# Side-chain substitutions in a minibinder against an HNH endonuclease domain protein

The target is an HNH endonuclease domain protein. The site combines its N-terminal strand with nearby helices and loops.

Target sequence: MIWVKLSRFKNYSINELGQVRNDNTGHLKKSYKNKNNGYFTVDLWEDNKSNKVTIHRLLAETFIPNPENKPTVDHADGNRENNDLKNLRWATYSEQNSRFKTNGVRSEKILVTQFEEFRKKRGGGHIGWGNIINKLYFNSISECADYFNCSLSNISLRLEDRNIGRRGITRGFLIEYLNGNRIKHNKM

Starting 67-residue binder: SVVFTFIPNPNKSVEEQLELVRWQIRQWSRYVAQLKAEGRPPDDPDLRRAEEILRLLRQMEREIEAQ

Predicted starting complex, target first:
């Protein structure tokens, strides 16, 4: 873990787990779940007043670059308790709102898991898949397709296959709906 | 300014810690490259902060690898 000073609150530091430390006392700040919005929150002092600040915002401000200067931080899986850095992304108000326009289900979010491949030394033949070496989160099939520079239908086929890709640009990647199937499959 | 203090994460394996720090290095390296491509001068505050964070992440990677 690393401790990085908060840019907005001079006497505090945060680590990649979302723990906030008072740098003057060395003590951890107590976080709590805000009942109104479900976000984990801490109270930080600046200018002789207490400020309510969300942990996911502090994490993103500290550990996630914001090259487009987007105003909000979004939980990619829709779970406001999941403050894993890989689950956090900077978003516009429009991007944040568009995920709520899909009635009843947020399962269009995509999880991509990259696996280590074991190959025979001679001939390079595939032996198997090893440890997870990366996880990527996308807000849509389109976003995932843009990442791979491939067609939407390629990603849709991978989602339907539910296996680690064996060919092409998606080789070594498992591509899944993050929150289960959005489309009811009556093929059973 | 950024202050580095390495503390092992007791709930994560060495491999899990390396995965996260390497993912962060990729994100910050991409951002630094973008800022340089935009013509930001070497003393640009965003570029300097991003390069400082990247340096500290690479130091953390080395310390985890030495475990």
């Amino acid at each position: 873990m690393i401790w990085v000073k908060l840019s907005r609150f001079k006497n505090y530091s945060i680590n990649e787990l979302g723990q906030v430390r008072n740098d003057n006392t060395g003590h951890l700040k107590k976080s709590y779940k805000n009942k109104n919005n479900g976000y984990f929150t801490v109270d930080l002092w600046e200018d002789n007043k207490s400020n309510k600040v969300t942990i996911h915002r502090l994490l993103a401000e500290t550990f996630i670059p914001n090259p487009e200067n987007k105003p909000t931080v979004d939980h990619a899986d829709g779970n406001r308790e999941n403050n894993d850095l890989k689950n956090l992304r900077w978003a516009t108000y429009s991007e944040q709102n568009s995920r709520f326009k899909t009635n009843g289900v947020r399962s269009e979010k995509i999880l991509v898991t990259q696996f280590e491949e074991f190959r025979k030394k001679r001939g390079g033949g595939h032996i198997g898949w090893g440890n997870i070496i990366n996880k990527l989160y996308f807000n849509s099939i389109s976003e995932c397709a843009d990442y791979f520079n491939c067609s939407l239908s390629n990603i849709s086929l991978r989602l339907e296959d539910r296996n680690i890709g064996r060919r092409g640009i998606t080789r070594g990647f498992l591509i899944e709906y993050l929150n289960g199937n959005r489309i009811k499959h009556n093929k059973m | 300014s950024v202050v580095f203090t390495f503390i092992p994460n007791p709930n994560k394996s060495v491999e899990e810690q390396l995965e996260l720090v390497r993912w962060q290095i990729r994100q910050w390296s991409r951002y630094v490259a973008q800022l340089k491509a935009e013509g930001r001068p070497p003393d640009d505050p965003d570029l300097r902060r991003a390069e400082e964070i990247l340096r500290l992440l690479r130091q953390m990677e080395r310390e985890i690898e030495a475990q």

All structures and outcomes here come from computation, with nothing measured in the laboratory. Each variant is built from and compared with the template, meaning the best design so far. Substitutions are always in the binder.

## Variant 1: Q17E

Q: Is Q17E, in the first helix, worth making?

A: Probably, yes: a large gain in binding is predicted. Binder Q17 has no consistent partner, whereas E17 grazes target M1, and binder R49 gains a hydrogen bond to the backbone of target K5. The carboxylate may suit the target's N-terminal end. Q17E enters the template.

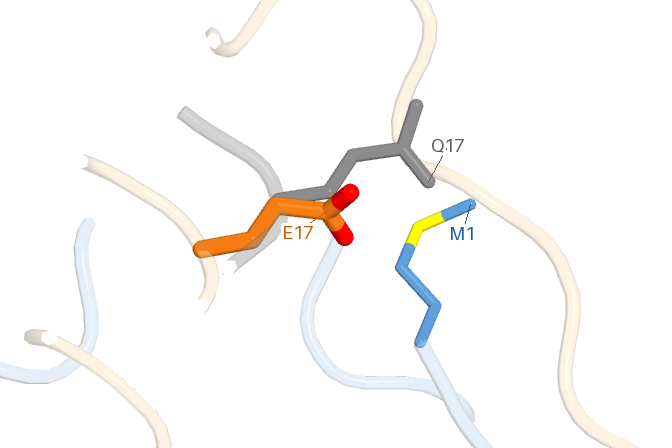
Q17E beside target M1, with the old side chain gray, the new one orange and the target blue. Each close-up shows one of several predicted models, with close polar atoms joined by dashes; the text goes by what most predictions agree on, which may be fewer bonds.

## Variant 2: F6Y

Q: How does F6Y, in the binder's strand, stack up against the template?

A: Ahead of it in predicted binding. Either ring only brushes target M1 and I2, so local contacts do not explain the gain, although a salt bridge appears between binder K12 and target D84. F6Y is kept.

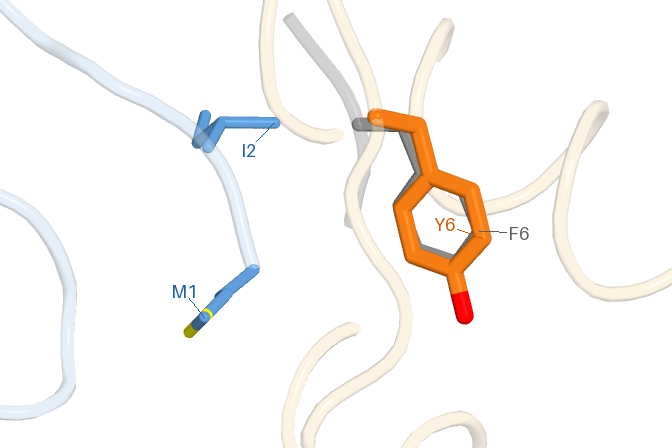
F6Y with target M1 and I2.

## Variant 3: F4M

Q: What is the net effect of F4M, in the same strand?

A: Essentially none is predicted. Methionine rests against target I2 as phenylalanine does, suggesting that a flexible hydrophobic chain can stand in for the ring. The template keeps F4.

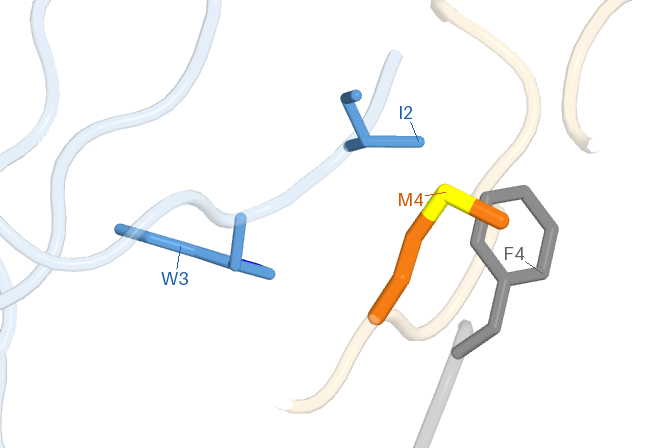
F4M with target I2 and W3.

## Variant 4: Q34L

Q: Is Q34L, in the first helix, worthwhile?

A: Not for binding; no change is expected. Both side chains merely skim target P67, probably too lightly for polarity to matter. The template keeps Q34.

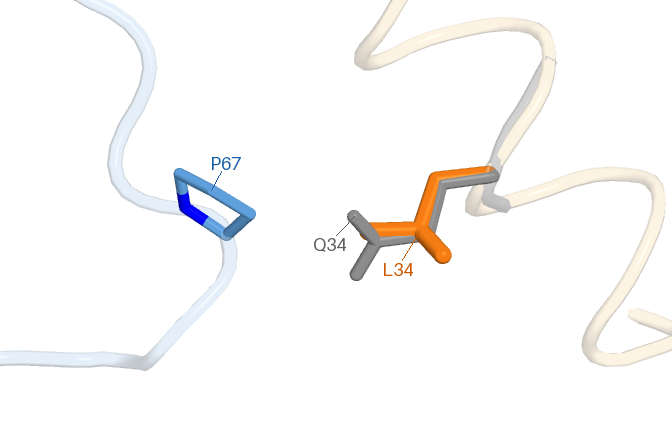
Q34L with target P67.

## Variant 5: L20W

Q: How does L20W, in the first helix, compare with the template?

A: Far behind it in predicted binding. Binder L20 lies against target K86, while tryptophan meets target I2, E16, F63 and L85. The binder's strand gains some contacts, but its I7 leaves target M1, its K12 loses the salt bridge, and its W28 loses a hydrogen bond to the backbone of target F63. The bulky ring plausibly displaces interactions worth more than those it adds. L20 stays.

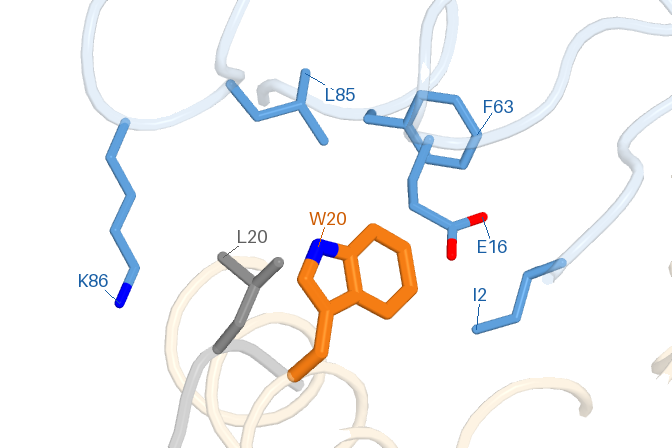
L20W with target I2, E16, F63, L85 and K86.

## Variant 6: Y31F

Q: What does Y31F, in the first helix, do to binding overall?

A: No net effect is predicted. The ring still covers target P65 and P67 and adds target N66, while binder P10 meets target L17. The hydroxyl appears dispensable, but the template keeps Y31.

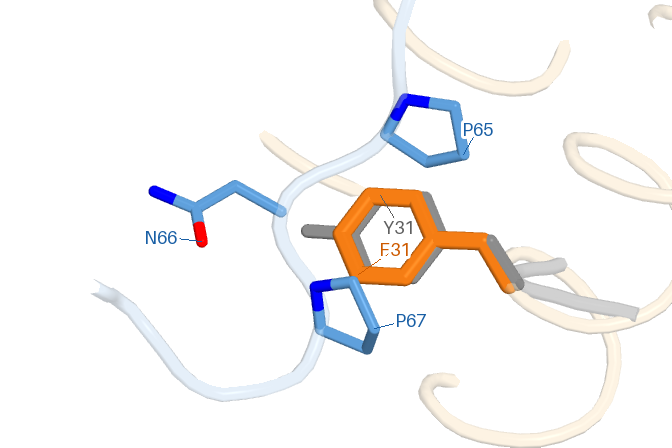
Y31F with target P65, N66 and P67.

## Variant 7: N9I

Q: Is N9I, in the loop after the strand, worth making?

A: Probably not; binding is predicted to fall. Binder N9 grazes target M1 and L17, whereas isoleucine presses against M1. Binder I53 also reaches target V4, but the binder's K12 salt bridge disappears, along with a hydrogen bond that the template's E17 makes to the backbone of target M1. Those polar losses may outweigh the added packing. N9 stays.

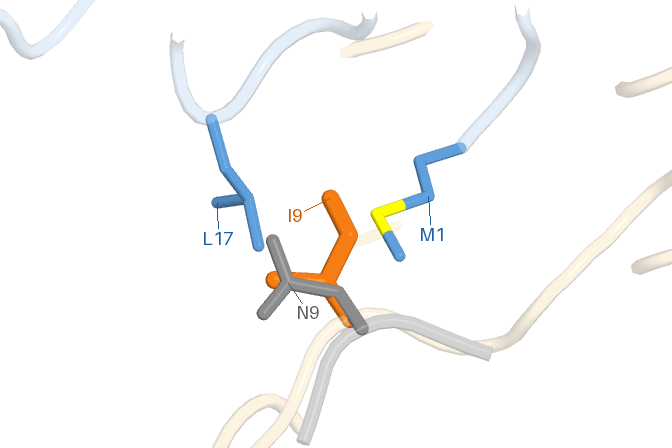
N9I with target M1 and L17.

## Variant 8: Y31L

Q: Where does Y31L stand against the template?

A: Far behind it in predicted binding. Tyrosine lies across target P65 and P67, but the leucine variant cannot be placed reliably on the target, so its contacts are unknown. Since phenylalanine is tolerated, these prolines probably favor a flat aromatic face. Y31 stays.

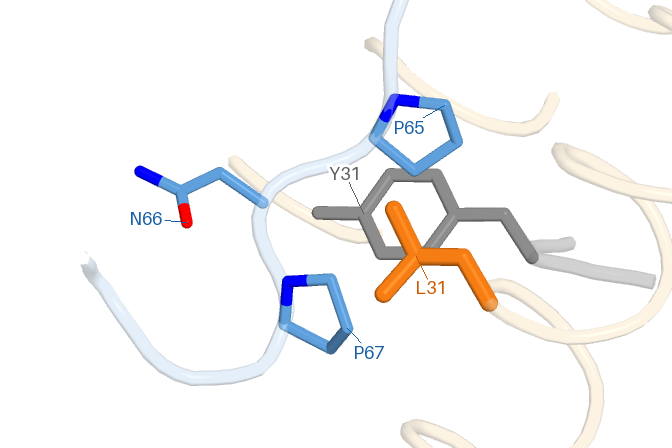
Y31L with target P65, N66 and P67.

## Variant 9: E17I

Q: What is the net effect of E17I?

A: A large loss in binding is predicted. Isoleucine's side chain cannot reproduce glutamate's hydrogen bond to the backbone of target M1 and finds no lasting partner. Binder M60 also loses touch with M1. With glutamine likewise far behind glutamate, charge seems to matter as well as polarity. E17 stays.

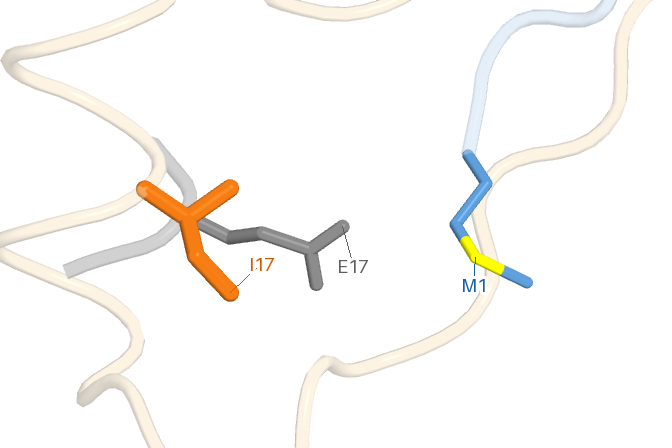
E17I with target M1.

## Variant 10: Q24L

Q: Is Q24L, in the first helix, worthwhile?

A: Probably, yes: a gain in binding is predicted. Glutamine only skims target E16, F63 and L85, while leucine settles against F63, plausibly a better match for that nonpolar ring. Binder T5 gains a backbone hydrogen bond with target W3, binder F4 reaches target V4, and binder I7 moves from target M1 to W3. The binder's K12 salt bridge and its L20 contact with target K86 are lost, so neither seems essential. Q24L joins the template.

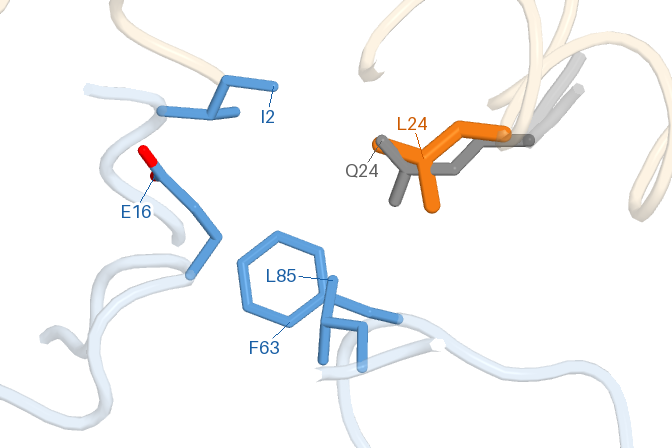
Q24L with target I2, E16, F63 and L85.

## Variant 11: R26H

Q: How does R26H, in the first helix, stack up against the template?

A: Roughly level in predicted binding. Arginine has no regular partner, whereas histidine meets target Y147. Binder E15 and E16 reach target I133, and binder W23 reaches target L136, but binder E19 loses its salt bridge to target K86. These changes may cancel. R26 stays.

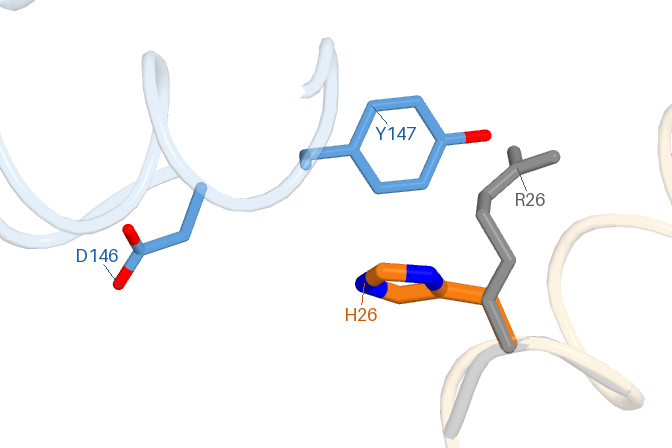
R26H with target D146 and Y147, the old binder overlaid on the new pose.

## Variant 12: F4K

Q: What does F4K do to binding overall?

A: A net loss is predicted. Phenylalanine sits against target I2 and V4, while lysine holds no stable contact. Binder I7 shifts back to target M1 and binder L24 gains target L85, but binder N9 leaves target M1 and binder T5 loses its backbone bond to target W3. Given the tolerance for methionine, a hydrophobic side chain here probably steadies the paired strands. F4 stays.

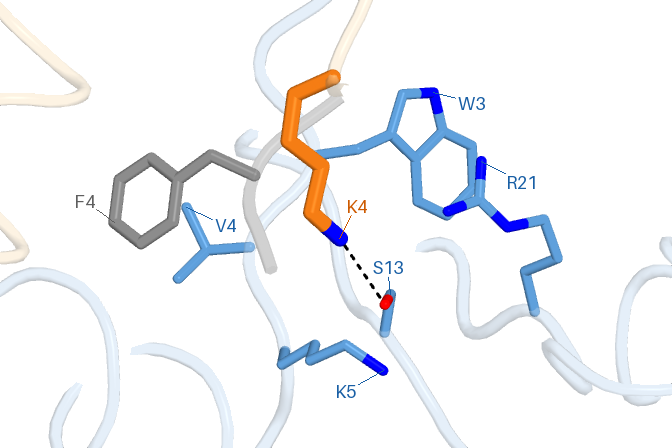
F4K with target W3, V4, K5, S13 and R21, the old binder overlaid on the new pose.

## Variant 13: R26F

Q: Is R26F worth making?

A: Not for binding; no change is expected. Neither side chain engages the target consistently, so the ring seems to have little to offer. The template is unchanged.

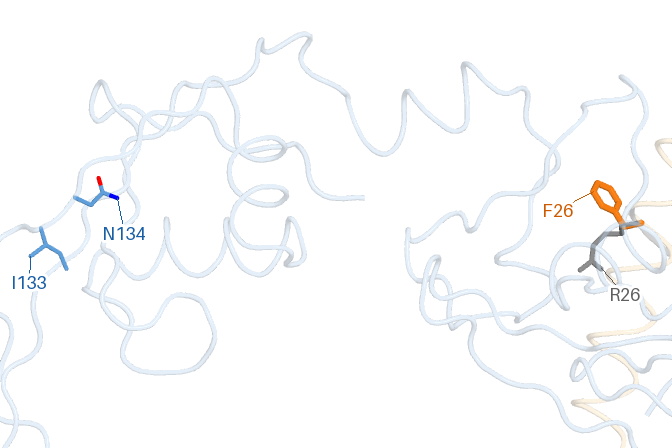
R26F with target I133 and N134.

## Variant 14: R26Y

Q: How does R26Y compare with the template?

A: About level in modelled binding. Unlike arginine, tyrosine reaches target Y147, and the binder also picks up target I133 and L136. However, binder E19 loses its salt bridge, and binder E15 approaches the similarly charged target E116. Gains and costs again appear to balance, and R26 stays.

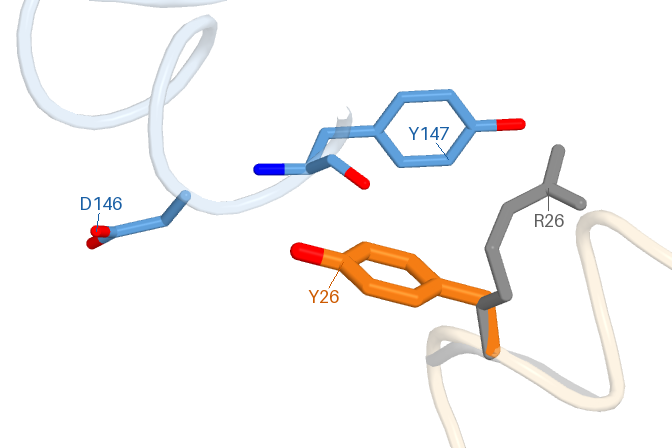
R26Y with target D146 and Y147, the old binder overlaid on the new pose.

## Variant 15: I7T

Q: What is the net effect of I7T, in the strand?

A: No real change in binding is predicted. Threonine gives up isoleucine's packing against target W3 but preserves the backbone hydrogen bond with target M1, which may be this position's main contribution. The template keeps I7.

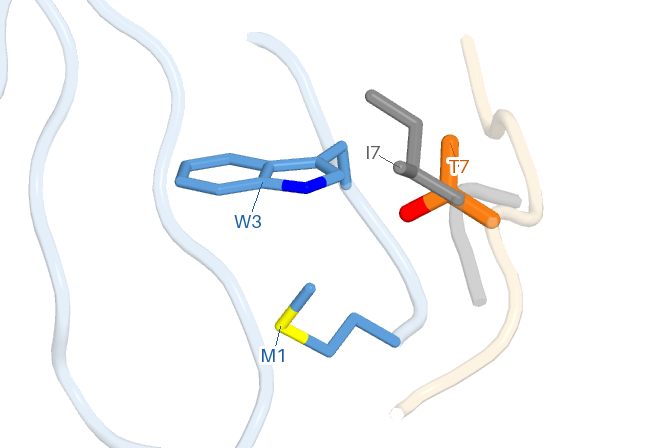
I7T with target M1 and W3.

## Variant 16: M60I

Q: Is M60I, in the second helix, worthwhile?

A: Probably, yes: stronger binding is predicted. Both side chains lean on target I2, so the contacts alone do not explain the gain. The branched, less flexible isoleucine may fit more snugly. M60I enters the template.

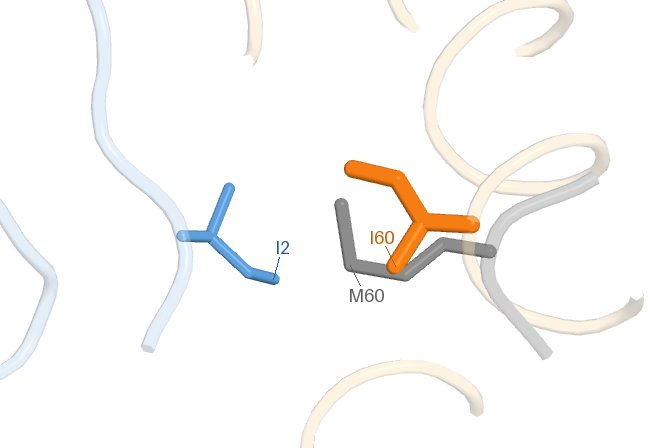
M60I with target I2.

## Variant 17: I7T

Q: With I60 now in the binder, where does I7T stand against the template?

A: Roughly level again in predicted binding. Contact with target W3 goes and the backbone bond to target M1 survives, supporting the earlier interpretation. I7 stays.

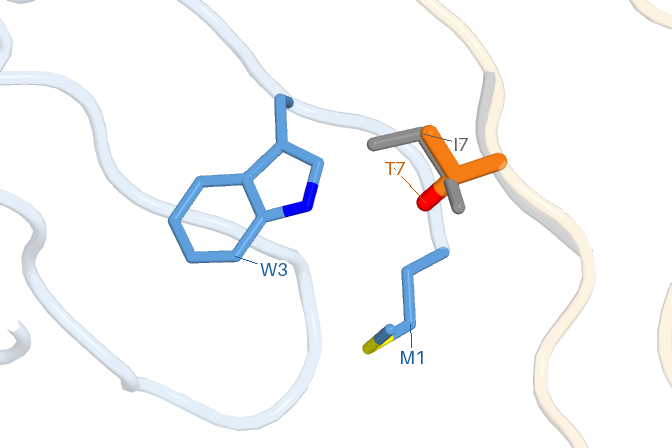
I7T with target M1 and W3.

## Variant 18: L57H

Q: What does L57H, in the second helix, do to binding overall?

A: A large net loss is predicted. Leucine hardly reaches target I2, whereas histidine contacts target I2 and F63 and hydrogen-bonds to target E16. The binder shifts, gaining some packing elsewhere, but its V3 and T5 lose their backbone bonds to target K5 and W3, and its N9 leaves target M1. Accommodating the polar ring probably disrupts the strand pairing. L57 stays.

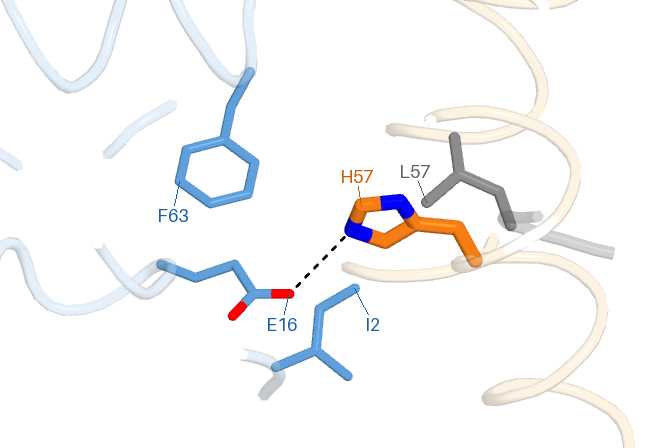
L57H with target I2, E16 and F63.

## What this target wants from a binder

The best design overall is variant 16, carrying F6Y, Q17E, Q24L and M60I. Its interface is modelled with confidence, and its predicted binding is far better than the starting binder's.

Final sequence: SVVFTYIPNPNKSVEEELELVRWLIRQWSRYVAQLKAEGRPPDDPDLRRAEEILRLLRQIEREIEAQ

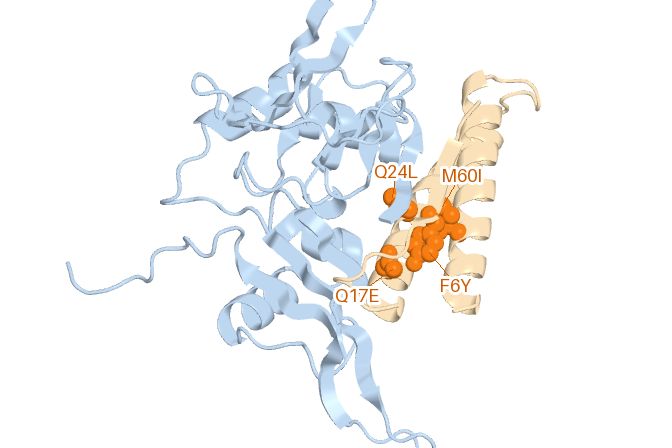
The final complex, with the target pale blue, the binder pale orange and side chains that differ from the start as orange spheres.

The predictions favor a binder strand whose positions 3, 5 and 7 pair through the backbone with target K5, W3 and M1. In that strand, position 4 suits phenylalanine or methionine, position 6 prefers tyrosine to phenylalanine, and position 7 accepts isoleucine or threonine.

In the binder's helices, they favor glutamate at 17 for the backbone of target M1, leucine at 24 against target F63, an aromatic ring at 31 over target P65 and P67, and isoleucine at 60 against target I2. Binder W23, Q27 and W28 also line the interface but are never varied, while the substitutions tried at 26 and 34 make little difference.

The predictions argue against lysine at binder position 4, isoleucine at 9 or 17, leucine at 31, tryptophan at 20 and histidine at 57. Extra contacts appear to be a poor trade when they cost hydrogen bonds to the target's backbone.